# Recognizing the toxin RelE with a nanobody

This site on the addiction module toxin RelE from Bacillales is largely helical, and it places aromatic side chains beside a run of acidic ones. A nanobody must cover the rings while replacing the hydrogen bonds that nearby polar groups otherwise make with water. Nothing here has been assayed: all structures and effects on binding come from a model.

Target sequence: MSKQKYESEFHPKFFDTLDDATDHMTEEEFSMFYELFEHERKILEKNPYNNSRECKYGILREKGFRTMTFHSKLPKNGTGDMRIIFEVNEETKIVFYFAVGKRINERPRPADDIYSKAENMLKESQWNNN

Starting nanobody: QVQLVESGGGSVQAGGSLRLSCAASGQTSSIKTVGWFRQAPGKEREGVAALLINYNFTYYADSVKGRFTVSLDNAKNTVYLQMNSLKPEDTALYYCAAADILAGKRLDPDKYKYWGQGTQVTVSA

Backbone model:
């Protein structure tokens, strides 16, 4: 029996978030990041549930977003520093990539943390829905 | 180690169409972004469109949205810029460019490593 692969769609600002997270990198650093990032995306598109979890809090939870953790570089140490925030449409078999970026575990949560950025992207969309 | 060659430029009346081609050769497997840029006399070079090759995701300058379309023919290592509803303001030397990275502004020429020599597009009223 063949397994159906999920298709990908990207929020209009998704690659802007990737730029923000990678703009400091040299070509060599980005090449390593790109391989790790693409590896995780391919895993997501085969099974978006296995290596991801539901977002825990706030508007991201309320809207049903998922998050996947990965490492931006080798060697891998501890918990991965990066997150892909996405949602899944099971009717269409689409993984919708919303944002990607670095997790900054500080209190209060800084504006540059990926969850802060993703929440702001959602708030902007709700405002424009008038 | 990437060579880019533009073609397809020419003269056309306003309202007409042209398709530009950007043929890539050399070590093209490292390329992640292809951009189209233009420079009119007396103006700075500006970004027109960009394609993120592995994501089939495109960016367009506001001035060309809905009129220009970027596409890729992977078998020929060629990126196209289809230009419809051309205006005299689109008159410029058009350049193809490529980058090994996704980072930064995609319509920012400073992010691109490889450049073609350009092809002229002239749109008469």

Numbering is sequential along each chain rather than by an antibody scheme. All replacements are in the nanobody, and each variant is compared with its parent sequence, the best design up to that point.

## 1. L52F, Y55P, G104T and R106Y

Together, L52F, Y55P, G104T and R106Y are predicted to diminish binding. In the parent, Y55 of CDR2 lies among the target's F10, F15, Y34 and F37 and hydrogen-bonds to its E38, while R106 of CDR3 forms a salt bridge with its D19. Proline and tyrosine cannot reproduce these roles, but the variant has no reliable placement to confirm a cause.

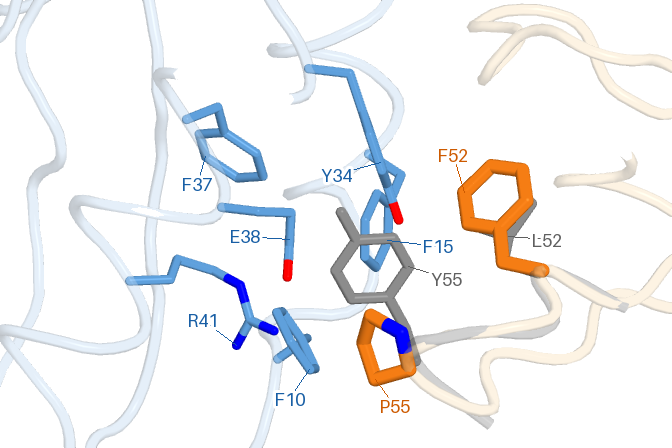
Y55P and L52F, superimposed on the parent's pose near target F10, F15 and Y34, with old side chains gray, new ones orange and target residues blue. Each close-up shows one of several predicted models, with close polar atoms joined by dashes; some don't hold up in repeat predictions, and the text doesn't count them.

## 2. N54K, Y55R, F57Y and L102F

The variant with N54K, Y55R, F57Y and L102F is predicted to bind worse. It alters N54, which hydrogen-bonds to target Y34, and residues covering much of the hydrophobic surface, including L102 against target L18, F30 and Y34. Added charge and bulk may fit poorly, though the new pose is uncertain.

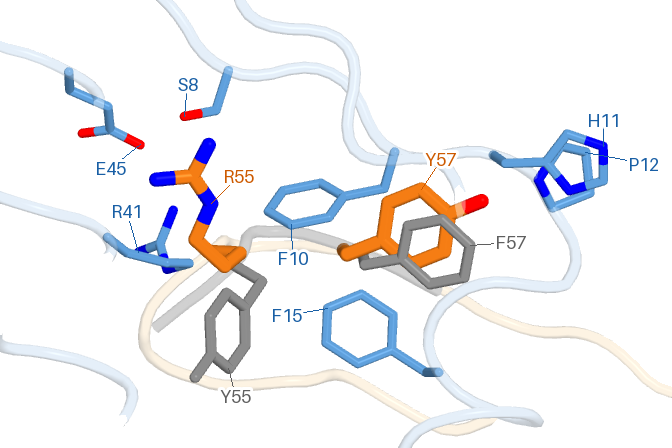
Y55R and F57Y, superimposed on the parent's pose near target F10, P12 and F15.

## 3. L52P, A103G, G104N and K111R

Combining L52P, A103G, G104N and K111R is predicted to diminish binding. Of the original residues, only L52 makes substantial contact, with target F15. Proline may distort CDR2, but no dependable pose emerges.

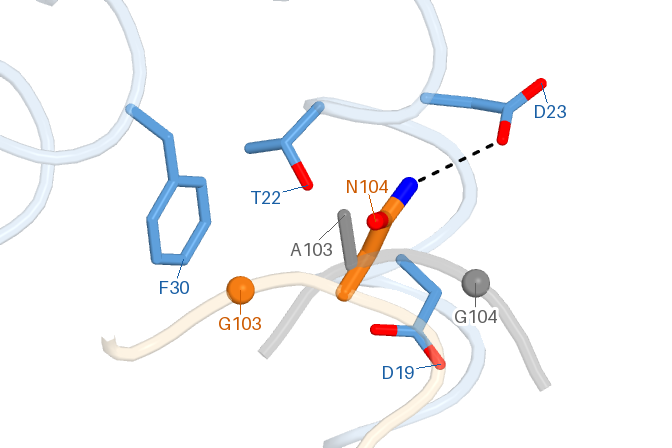
G104N and A103G near target D19, T22 and D23.

## 4. Y55Q, F57I, A103T and R106F

With Y55Q, F57I, A103T and R106F, worse binding is predicted. The nanobody gives up the rings that meet target F10 and F15, along with the charge that pairs with target D19. Either loss could matter; the model cannot place this variant with confidence.

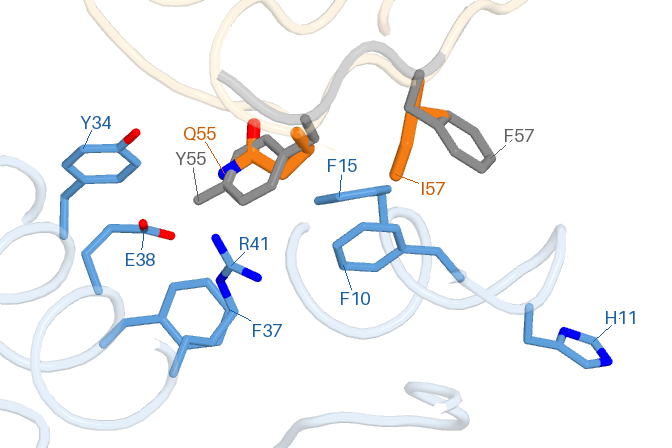
Y55Q and F57I, superimposed on the parent's pose near target F10, F15 and Y34.

## 5. K32L and I101R

K32L and I101R are predicted to boost binding greatly. In CDR1, leucine keeps lysine's contact with target Y34 without bringing a charge. In CDR3, arginine still rests against target F30 and adds hydrogen bonds to the backbone of target T22 and M25. The binder's Y55 also gains a hydrogen bond to target Y34. Both replacements may contribute, and this variant becomes the parent sequence.

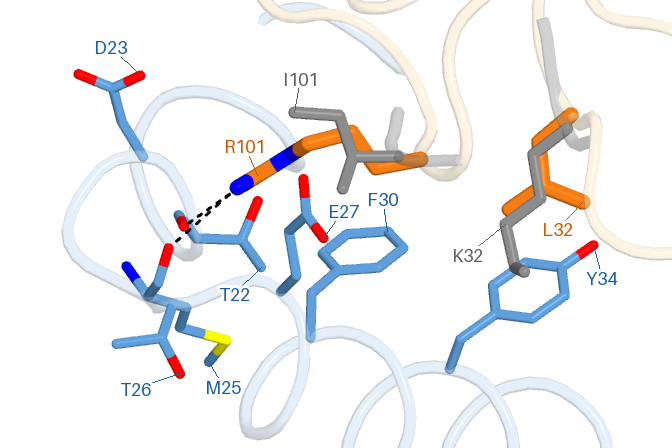
I101R and K32L near target T22, M25, F30 and Y34.

## 6. R101L

R101L alone is predicted to diminish binding. Leucine preserves the contact with target F30 but loses the backbone hydrogen bonds, and neighboring L102 leaves target F15. Arginine's polar tip thus seems to supply something that hydrophobic contact cannot.

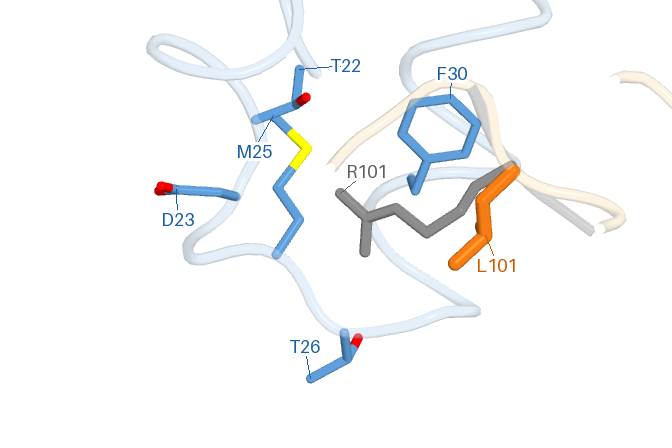
R101L near target T22, M25 and F30.

## 7. F57M and R106Y

The pair F57M and R106Y is predicted to bind worse. Methionine retains target F10 and F15 but loses P12. Tyrosine reaches target F15 at the expense of R106's salt bridges to target D16 and D19, plausibly a poor trade on an acidic surface.

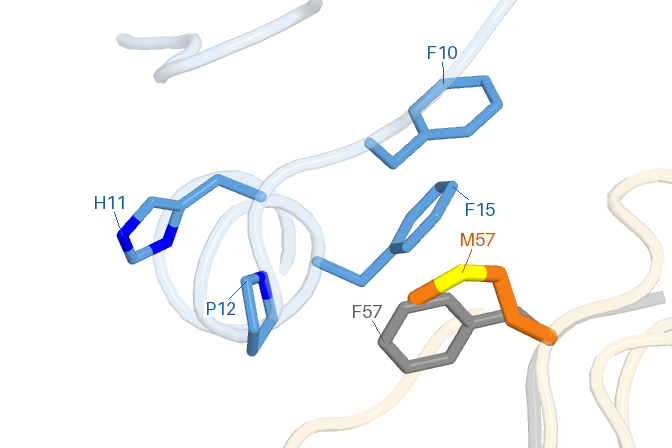
F57M near target F10, P12 and F15.

## 8. L32P

For L32P, the model predicts much worse binding. The contact with target Y34 disappears, as does the salt bridge from binder K113 to target E27. Proline restricts the backbone and lacks an amide hydrogen, so its effect may spread beyond CDR1.

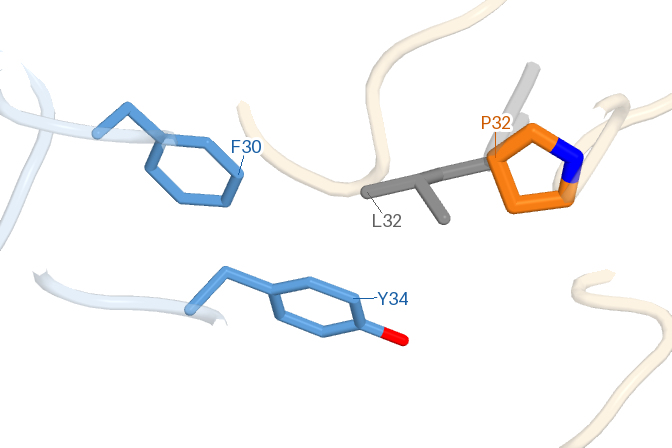
L32P near target F30 and Y34.

## 9. L52R, Y55L, G104R and K105V

L52R, Y55L, G104R and K105V are predicted to diminish binding sharply. A charge replaces the leucine beside target F15, position 55 loses its hydrogen-bonding hydroxyl, and a long side chain replaces a glycine whose backbone bonds to target D19. With no credible pose, these remain only possible causes.

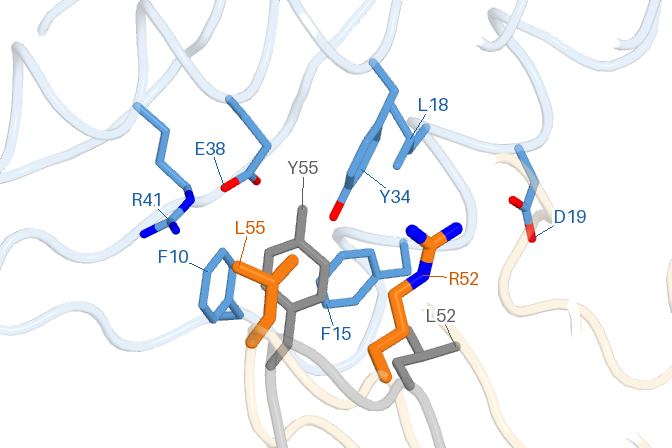
Y55L and L52R near target F15, Y34 and E38.

## 10. Y55M, F57K, R101V and G104R

A variant carrying Y55M, F57K, R101V and G104R is predicted to bind far worse. Methionine and valine cannot supply the side-chain hydrogen bonds of Y55 and R101, so anchors in both CDR2 and CDR3 are probably lost. Its position on the target is unresolved.

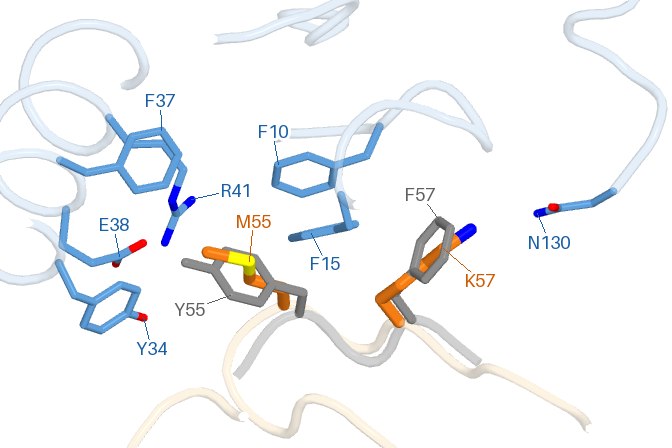
Y55M and F57K near target F10, F15 and Y34.

## 11. F57L and K111F

F57L with K111F is predicted to diminish binding severely. In the parent, F57 meets target F10, P12 and F15, and K111 forms a salt bridge with target D23. Phenylalanine cannot make that ion pair, but without a trustworthy pose the two effects cannot be separated.

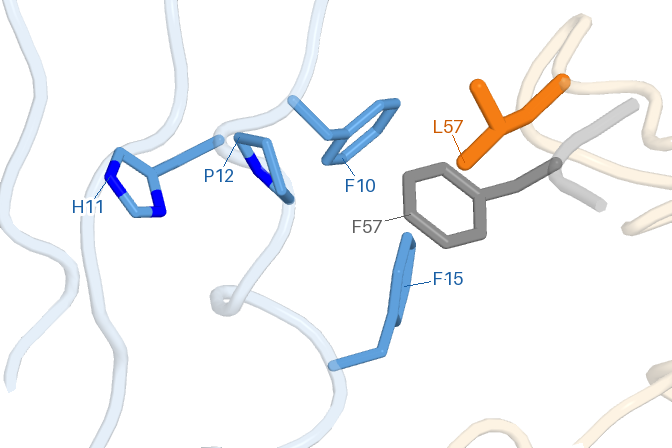
F57L near target F10, P12 and F15.

## 12. F57Q, G104A, R106F and P109A

Introducing F57Q, G104A, R106F and P109A is predicted to diminish binding. Q57 keeps only target F15, which A104 now also touches, while position 109 stays clear of the target. F106 makes no lasting contact, and a new salt bridge from binder K105 to target D20 apparently fails to offset those lost with D16 and D19.

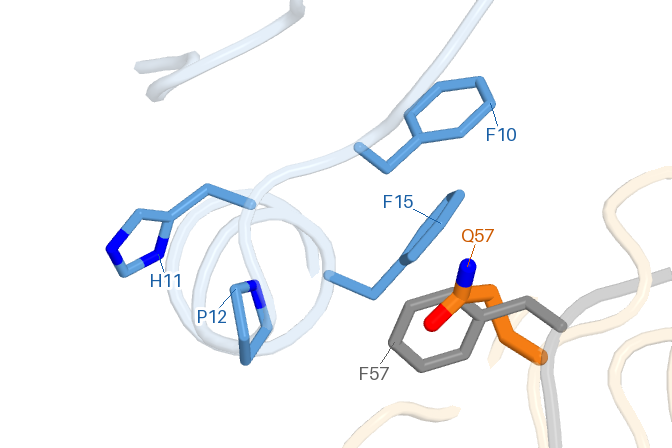
F57Q near target F10, P12 and F15.

## 13. L102I

The single replacement L102I is predicted to boost binding. Isoleucine keeps target L18 and F30 but lets go of F15 and Y34. Meanwhile, binder L32 reaches target F30, and binder Y59 hydrogen-bonds to target D16. Branching nearer the backbone may let the loops settle differently, since the residue's own contacts do not explain the gain. This variant is the new parent sequence.

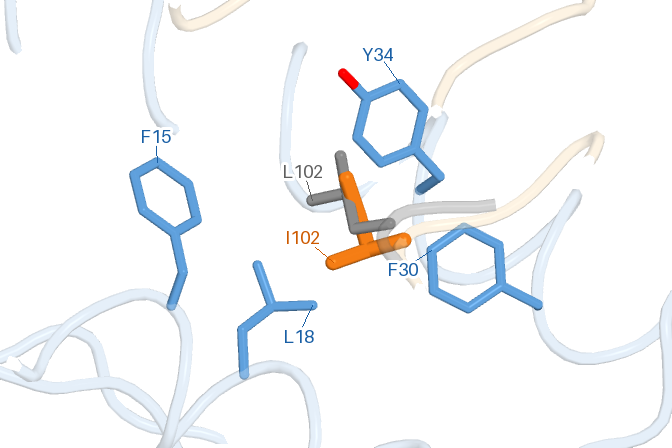
L102I near target F15, L18, F30 and Y34.

## 14. L52Q, Y55E, Y59G and D100N

With L52Q, Y55E, Y59G and D100N, the nanobody is predicted to bind much worse. Q52 still meets target F15. E55 gains a salt bridge to target R41 but sits near the like charge of target E38, and G59 loses the hydrogen bonds to target D16. These costs seem to outweigh any relief from neutralizing D100 beside target E27.

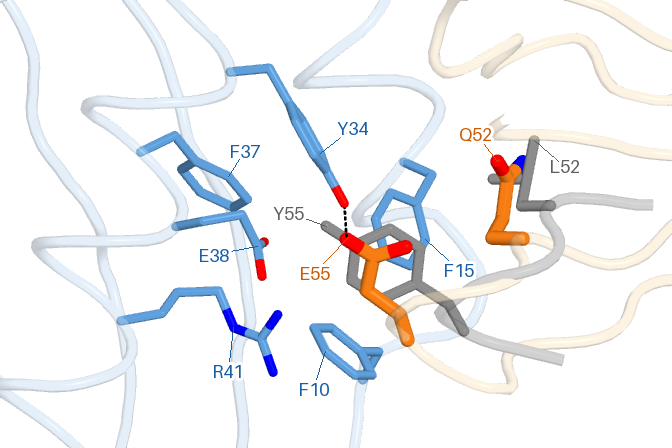
Y55E and L52Q near target F15, E38 and R41.

## 15. N54Y and G104H

N54Y and G104H are predicted to diminish binding markedly. Y54 only grazes target Y34, losing asparagine's hydrogen bond. H104 bonds to target D16 and D19, but binder Y59 loses its bonds to D16 and R106 its salt bridge to D19. Histidine may simply displace existing partners.

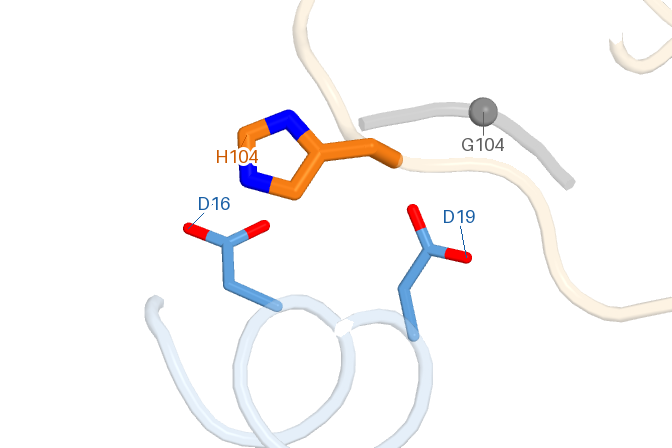
G104H near target D16 and D19.

## 16. R101Y and K105A

For R101Y with K105A, far worse binding is predicted. Tyrosine retains target F30, but its hydrogen bonds go to the backbone of target M25 and E27, leaving T22. Alanine bonds to target D16 through its backbone and forfeits lysine's salt bridge to target D20. Binder K111 also loses its hydrogen bond to target D23, so the cost may be shared.

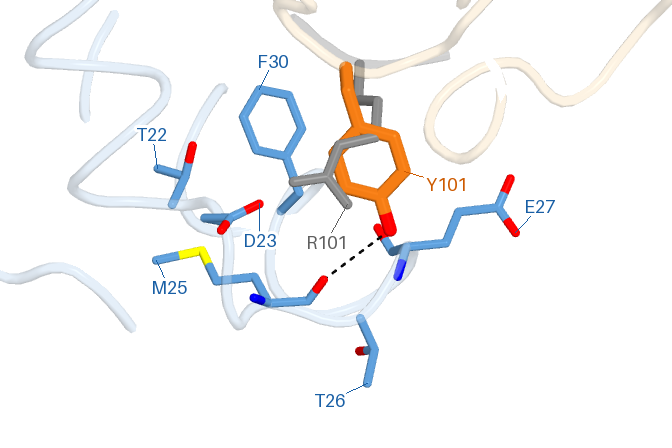
R101Y near target T22, M25, E27 and F30.

## 17. F57Q, A103V, G104A and K105S

Together, F57Q, A103V, G104A and K105S are predicted to boost binding, and they are carried forward. Q57 gives up target P12 but keeps F15, while V103 remains peripheral. A104 fits against target F15 and D16, its backbone bonding to D19. S105 trades lysine's salt bridge to target D20 for hydrogen bonds to D16, as binder Y59 releases that residue.

No replacement can take sole credit. F57Q and G104A also occur in variant 12, and the contrast may reflect keeping R106 here, although other residues differ too.

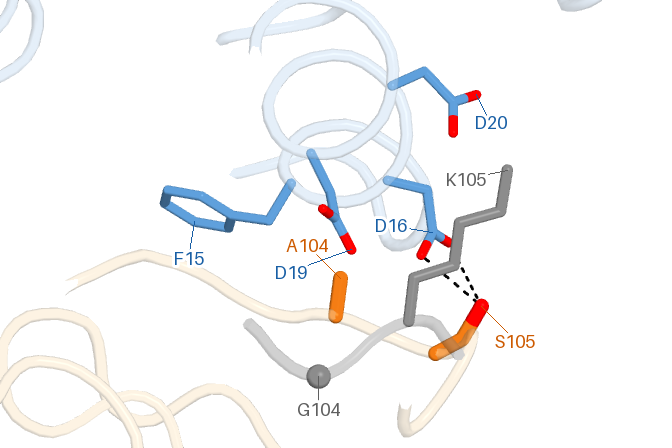
K105S and G104A near target F15, D16, D19 and D20.

## What the target asks of a binder

Variant 17 is the best design overall. It carries K32L, F57Q, I101R, L102I, A103V, G104A and K105S, and is predicted to bind far better than the starting nanobody, with a confidently modelled interface.

Final sequence: QVQLVESGGGSVQAGGSLRLSCAASGQTSSILTVGWFRQAPGKEREGVAALLINYNQTYYADSVKGRFTVSLDNAKNTVYLQMNSLKPEDTALYYCAAADRIVASRLDPDKYKYWGQGTQVTVSA

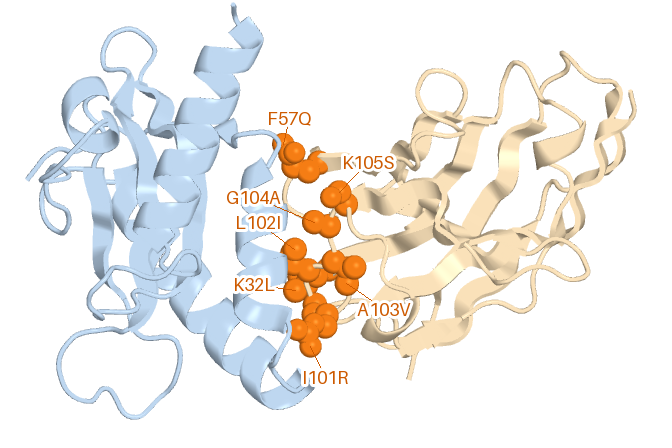
The final complex, with the target pale blue, the binder pale orange and side chains that differ from the start as orange spheres.

The predictions favor aliphatic cover for the target's F15, L18, F30 and Y34, supplied by binder L32, L52 and I102. At 55 they favor tyrosine, whose ring meets the aromatic cluster and which hydrogen-bonds to target Y34 and E38, with N54 also bonding to Y34. Every variant replacing Y55 fares worse, though none changes it alone. Position 57 need not be aromatic in the final context.

At 101, the favored residue is arginine, which spans target F30 and the backbone of T22 and M25. The acidic stretch is met by positive charge: binder R106 pairs with target D19, D20 and D23, K111 with D23, and K113 with E27. Small residues at 104 and 105 appear to suit the close approach to target D16 and D19.

The predictions argue against proline at 32 and a purely hydrophobic side chain at 101. On the less direct evidence of combined replacements, they also discourage bulk at 104, acid at 55, and exchanging the charge at 106 or 111 for an aromatic ring.